Interviewer: The binder covers a surface of strands, loops and helices on the galactitol-specific phosphotransferase enzyme IIB component from Eubacteriaceae.

The target is: MKTVLVACGAAVATSTVVAKKIEKIASENGVELKTVQAKASEVAQKAAEIKPDIIVCTCQLEGDVDIPVMNGRSFLTGINLQKTTGELLEILRG

The starting nanobody is: DVQLVESGGGLVQPGGSLRLSCAASGFTSSDYSMGWFRQAPGKEREFIGAIGWDGGRTYYAISERGRFTISRDNSKNTLYLQMNSLRPEDTAVYYCAASRSPRILRRRESEYDYWGQGTLVTVSS

Predicted starting complex, target first:
């Protein structure tokens, strides 16, 4: 079971869209995962609590995190989605 | 074959500034995320920061925020580290590194595939 922490700025709706897209991609590729959503300002604390395998964010992160960080904008725009999805799946499968 | 070569190290007074360069060859730099690390005498190599393939996203160790800026120029296959307000504890060998995951920024040195040989920075009166 892999955990993805999804972070966006102040807009909760944006992180929900990204999280649902990631869950759909995982389901379509046979990957068991859980998404957790957080505001950018909460990411460091949340990452320490849940120790996710990767952080996907659409904004600049605040704080210091020891977890790989991916730019999540492709999941909103569709731009470079195939390449971004490939890199995400590589992390989730390893 | 992939090579990373750091330059720009040297002696600088406390409070001074220095810009390091890392010339990359043997790859298309936009296929990699890149990072800077340093190793002070007698210490383990520590993370400074990383930058994604397009130069738009950076990720810094909290202790270096505000003093150090990472940038890249993909047309020159070159990574930069601008260091300001230097202190004697910044004395170290500085390394650049590259990871085959261009869209993922990583802190752990074990997750970087290619390494330079390092450039020495000495901060002393």
């Amino acid at each position: 079971m892999k955990t993805v922490l999804v972070a966006c700025g102040a807009a909760v709706a944006t992180s929900t869209v990204v999280a649902k897209k990631i869950e759909k991609i995982a389901s379509e590729n046979g990957v068991e995962l859980k998404t957790v959503q957080a505001k950018a300002s909460e990411v460091a604390q949340k990452a320490a609590e849940i120790k996710p395998d990767i952080i996907v964010c659409t904004c600049q992160l605040e704080g210091d995190v020891d977890i790989p960080v991916m730019n999540g904008r492709s999941f909103l725009t569709g731009i470079n989605l195939q390449k971004t999805t490939g890199e995400l799946l590589e992390i989730l499968r390893g | 074959d992939v090579q990373l070569v750091e330059s720009g190290g040297g002696l600088v007074q406390p409070g001074g500034s220095l810009r390091l360069s890392c010339a990359a060859s043997g790859f298309t730099s936009s296929d990699y995320s890149m990072g800077w690390f340093r190793q002070a005498p007698g210490k383990e190599r520590e993370f400074i920061g990383a930058i994604g393939w397009d130069g738009g996203r950076t990720y810094y160790a909290i202790s270096e925020r505000g003093r150090f800026t990472i940038s890249r120029d993909n047309s020159k296959n070159t990574l930069y580290l601008q260091m300001n307000s230097l202190r004697p504890e910044d004395t170290a060998v500085y390394y650049c590194a590259a990871s085959r995951s261009p869209r993922i920024l990583r802190r752990r040195e074990s997750e970087y595939d290619y390494w330079g040989q390092g450039t020495l920075v000495t901060v002393s009166s």

How do they meet?

Designer: All structures and effects on binding here are model predictions, with no assay behind them. Numbering runs sequentially along each chain. The nanobody's CDR2 loop sits by target C59, V69 and N71, while CDR3 stretches from the target's acidic D64 and D66, across a hydrophobic patch, to the helix carrying E87.

Interviewer: What happens with the CDR3 mutations S101N and L105Y?

Designer: Binder S101 grazes target E87, and L105 forms a backbone hydrogen bond with target V69. The design ranks far lower than the start, with no reliable pose. Tyrosine may be too bulky for that backbone pairing, though either mutation could be responsible.

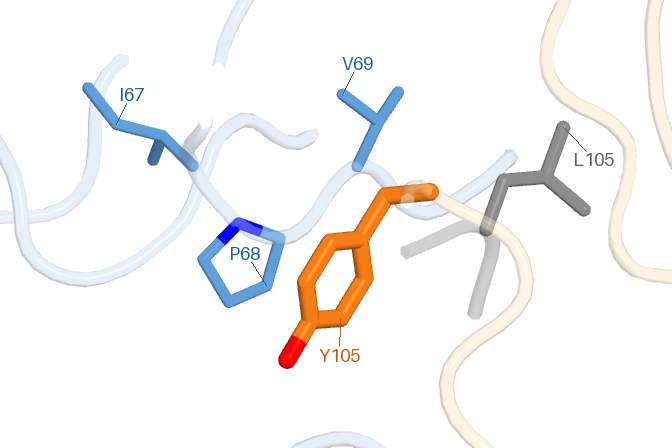
L105Y beside target I67, P68 and V69, with the old side chain gray, the new one orange and the target blue. In every panel, a dashed line is a polar contact in that particular model; some don't hold up in repeat predictions, and the text doesn't count them.

Interviewer: And W53F in CDR2 with E111P in CDR3?

Designer: The original residues only brush target N80 and P68, respectively. Predicted affinity is lower, and the binder's placement becomes uncertain. Such light contacts don't explain it, although proline might distort CDR3.

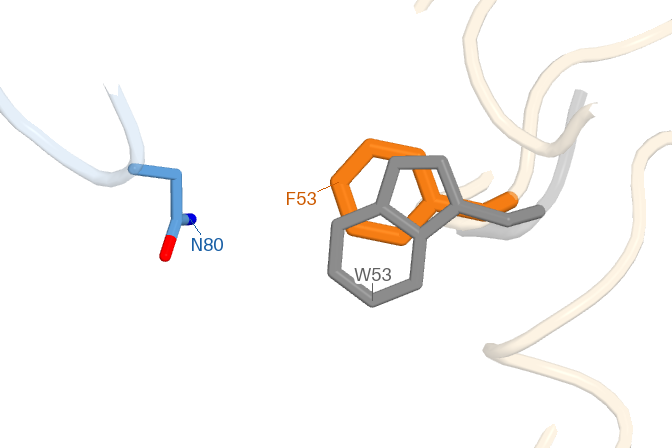
W53F next to target N80.

Interviewer: What about Y59V alone?

Designer: This CDR2 tyrosine lies against target V69 and hydrogen-bonds to the backbone of V65. Valine is predicted to diminish binding. No clear pose emerges, but a short side chain without a hydroxyl probably serves neither role.

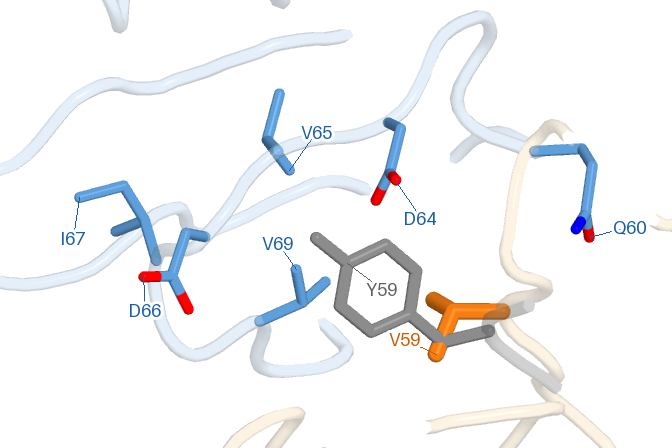
Y59V near target V65 and V69.

Interviewer: Suppose CDR3 takes S101R, L105V and R107E.

Designer: Binder S101 and L105 sit by target E87 and V69, while R107 forms salt bridges with target D64 and D66. The combination is predicted to be severely damaging, and the model cannot place it. Glutamate facing two aspartates suggests repulsion, though its effect isn't isolated.

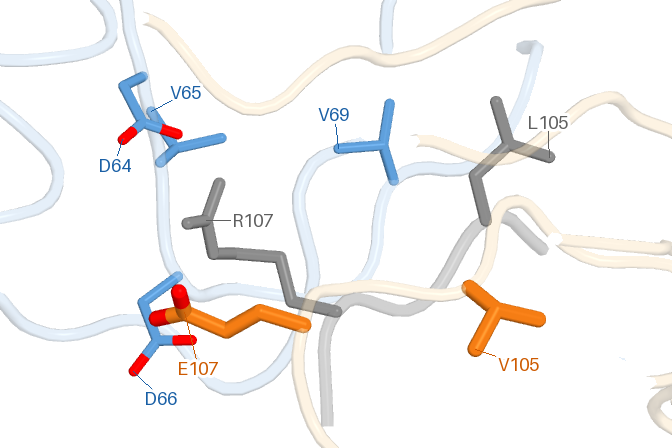
R107E and L105V with target D64, D66 and V69.

Interviewer: How do Y32L, I104A and R107L fare?

Designer: Binder Y32, in CDR1, has no lasting contact. I104 nestles among target I54, P68, M70, E87 and I91, and R107 pairs with the aspartates. This design is much less likely to bind, by the model, and has no dependable pose. Plausibly it both uncovers the hydrophobic patch and gives up charge pairing.

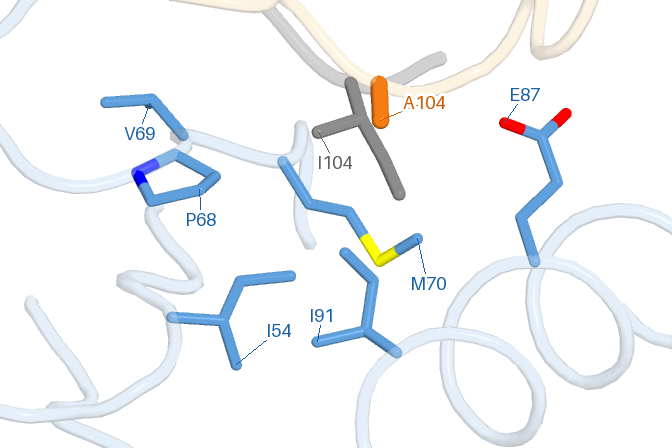
I104A among target I54, P68, M70 and I91.

Interviewer: What of R103H, I104Q and R107Y?

Designer: Binder R103 lies along target K83, T84 and E87, forming a salt bridge with E87. I104 and R107 cover the hydrophobic patch and acidic loop. Predicted affinity is far lower, with the geometry unresolved. Polar glutamine may suit the patch poorly, but any of the three could contribute.

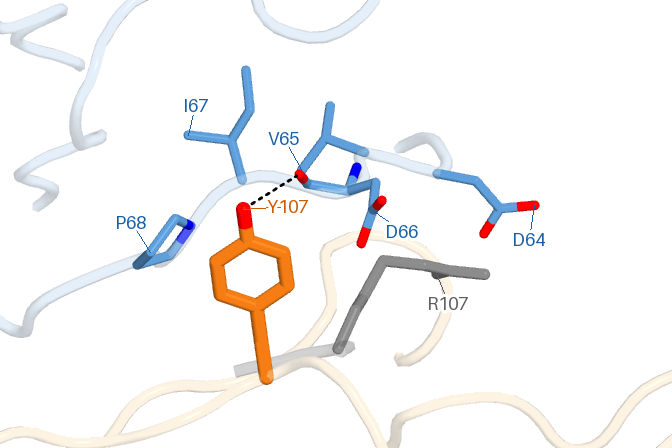
R107Y by target D64, V65 and D66.

Interviewer: And R107Y by itself?

Designer: That replaces only the arginine bridging target D64 and D66. It is predicted to diminish binding sharply, leaving no trustworthy pose. I infer that this acidic loop favors a positive partner, which fits the glutamate and leucine designs too.

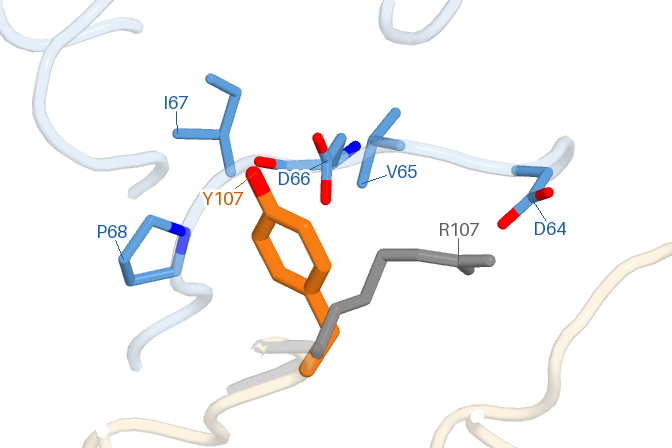
R107Y alongside the target stretch from D64 to P68.

Interviewer: What do S101T and L105R do?

Designer: The serine skims target E87, and the leucine pairs its backbone with target V69. The design ranks far lower and finds no convincing placement. Arginine may be awkward in those largely nonpolar surroundings, though threonine's share is unknown.

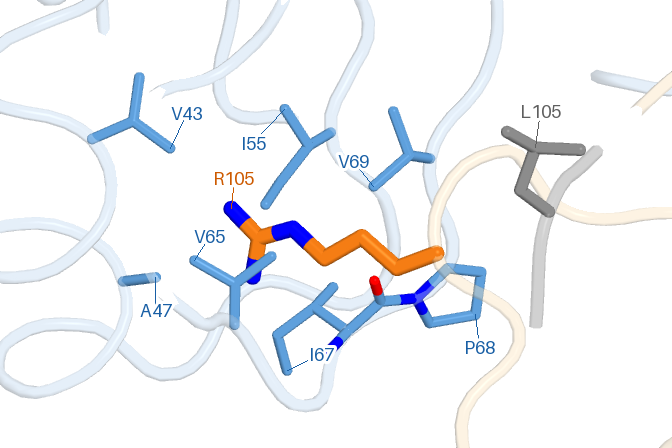
L105R near target V43, I55, I67 and V69.

Interviewer: How about P102A with R108A, both in CDR3?

Designer: The proline rests on target E87, and the arginine just reaches target D66. The pair is predicted to be damaging. Without a clear pose, I can only suggest a floppier loop or less attraction to the acidic surface.

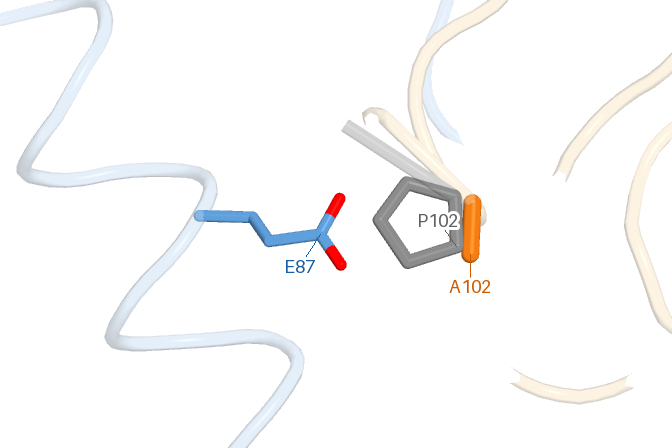
P102A beside target E87.

Interviewer: And P102H, R103K and L105F?

Designer: Binder P102 and R103 meet the target helix at E87, and L105 meets the strand at V69. By the model, binding is far less likely, so the start remains the running best. The pose is undetermined; larger rings might crowd the interface, but the mutations can't be separated.

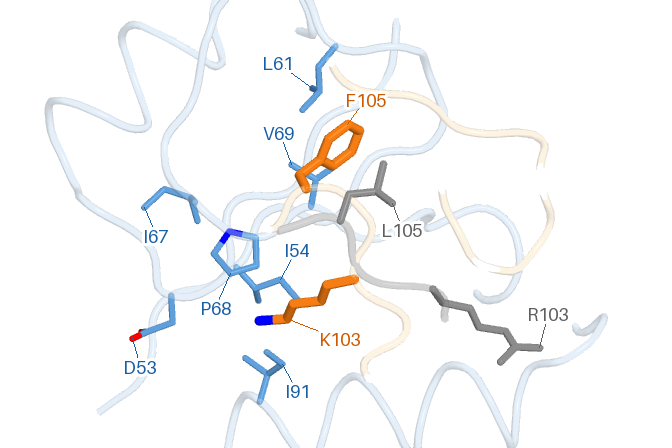
R103K and L105F with target I54, P68, V69 and I91.

Interviewer: What happens with S30N, G52S and R103A, one in each CDR?

Designer: Binder S30 and G52 make no steady contact. R103 bridges to target E87 but also sits near the positive K83. Together the mutations are predicted to boost binding, and this becomes the running best.

Binder N30 gains a backbone hydrogen bond with target N80, and S52 hydrogen-bonds to target N71. A103 touches target M70 and T84, pairs backbones with N71 and keeps a backbone hydrogen bond to E87. Elsewhere, binder D31 forms a salt bridge with target K83 and W53 settles against target I79 and N80, while I104 and R107 lose their packing against target P68 and D66. Removing a bulky positive side chain may let the loops reseat, but no single mutation earns the credit.

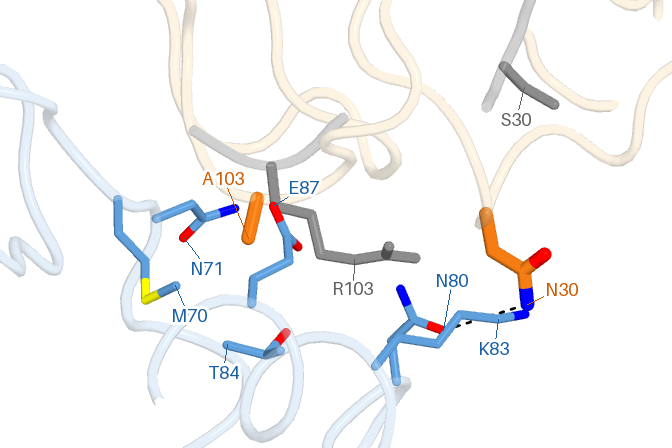
R103A and S30N with target M70, N71, N80, K83 and E87.

Interviewer: On that background, what does S101H do?

Designer: The serine still has only a glancing contact with target E87. With histidine, predicted affinity is lower. The ring hardly engages target E87 and E90. Binder I104 regains target P68, but R107 loses a hydrogen bond to the backbone of target V65, so the extra bulk may shift CDR3.

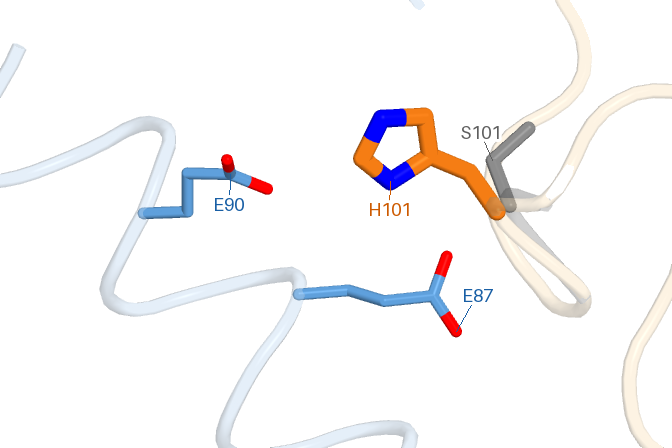
S101H near target E87 and E90.

Interviewer: And R57Y, in CDR2?

Designer: The arginine contacts target C57, L61 and N71 and hydrogen-bonds to the backbone of C59. Tyrosine is predicted to be advantageous and joins the running best. It lies against target C57, C59, Q60, V69 and N71, and binder D31 adds packing against target K83. Close, uncharged contact seems to matter more here than that hydrogen bond.

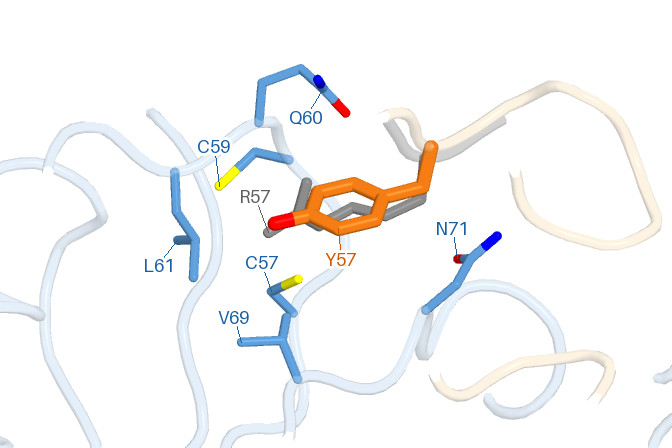
R57Y among target C57, C59, Q60, V69 and N71.

Interviewer: What if that tyrosine changes again, with Y57I and G56S?

Designer: The tyrosine holds the contacts just described, and binder G56 has a backbone hydrogen bond with target R73. The design ranks higher, so both mutations carry forward.

Binder I57 fits against target C57, T58, C59, N71 and R73, while S56 only brushes the last two. Binder T58 now pairs backbones with target L61, and Y59 leans on target L61 and E62. Binder N30 loses target N80, and D31 loses its packing against target K83. The more compact isoleucine may let CDR2 lie closer to the target loop, though serine could contribute.

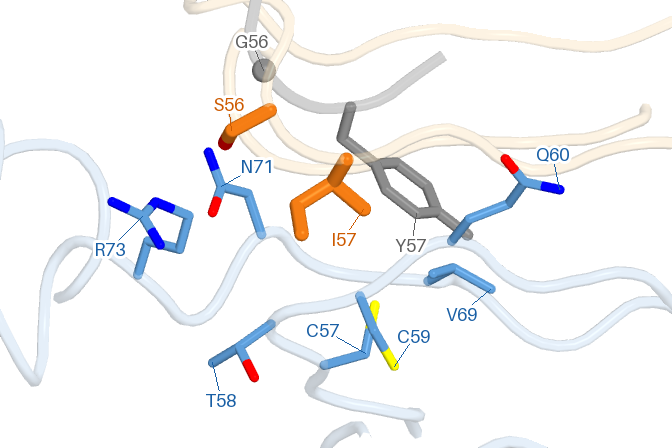
Y57I and G56S with target C57, T58, C59, N71 and R73.

Interviewer: How do P102G and R106E compare?

Designer: In CDR3, the proline rests against target E87 and the arginine against target P68. Replacing them is predicted to diminish binding. G102 makes a backbone hydrogen bond with target E87, E106 still touches P68, and binder D31 and R100 gain contacts with target K83. However, binder Y60, I104 and R107 lose contacts with target Q60, P68 and G63, respectively. Added flexibility, or negative charge near the acidic loop, could be the cause.

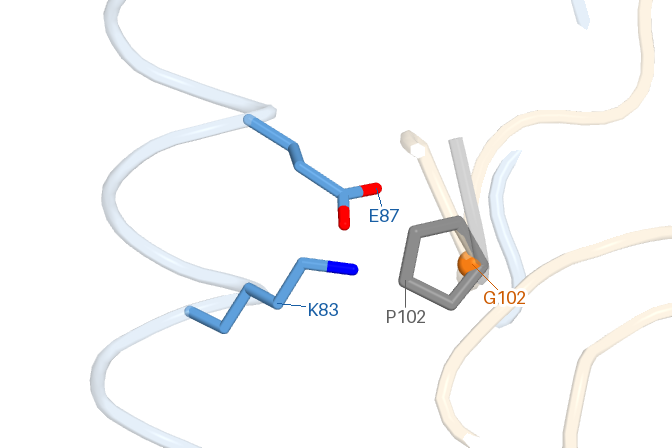
P102G by target K83 and E87.

Interviewer: What about S52L with I57W?

Designer: Binder S52 hydrogen-bonds to target N71, and I57 fills the neighboring site around target C57 and C59. The design ranks far lower than the running best. L52 scarcely meets target N71, although W57 contacts target C57, C59, Q60, M70 and N71. Binder D54 also loses its hydrogen bond to N71, and W53 leaves target I79 and N80, while binder N30 and I104 pick up target K83 and I54. The combined bulk and missing hydroxyl probably disrupt CDR2's fit.

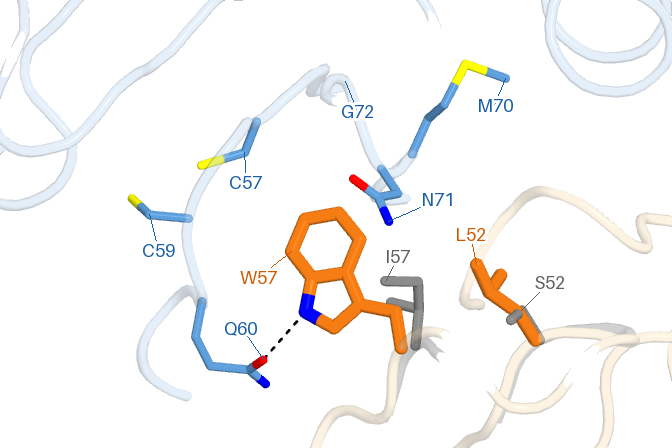
I57W and S52L with target C57, C59, M70 and N71.

Interviewer: Which design is best overall?

Designer: The one carrying S30N, G52S, G56S, R57I and R103A. It ranks far higher than the start, with moderate confidence in its predicted interface.

Its sequence is: DVQLVESGGGLVQPGGSLRLSCAASGFTSNDYSMGWFRQAPGKEREFIGAISWDGSITYYAISERGRFTISRDNSKNTLYLQMNSLRPEDTAVYYCAASRSPAILRRRESEYDYWGQGTLVTVSS

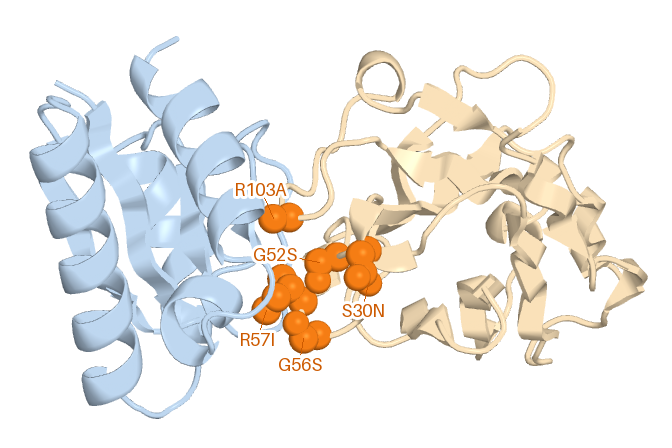
The whole complex, with the target pale blue, the binder pale orange and side chains differing from the start as orange spheres.

Interviewer: So what does this target want from a binder?

Designer: In CDR3, the predictions favor arginine at 107 facing the target's acidic loop, hydrophobic isoleucine at 104 against target M70 and I91, and backbone pairing from A103 and L105 to the target strand. In CDR2, they favor tyrosine at 59, a small hydrogen-bonding residue at 52 beside target N71, and an uncharged packing residue such as isoleucine at 57.

Single mutations argue against tyrosine at binder position 107, valine at 59 and histidine at 101. More tentatively, because the mutations come in groups, the predictions disfavor a small or polar residue at 104, replacing P102 or L105, and combining leucine at 52 with tryptophan at 57.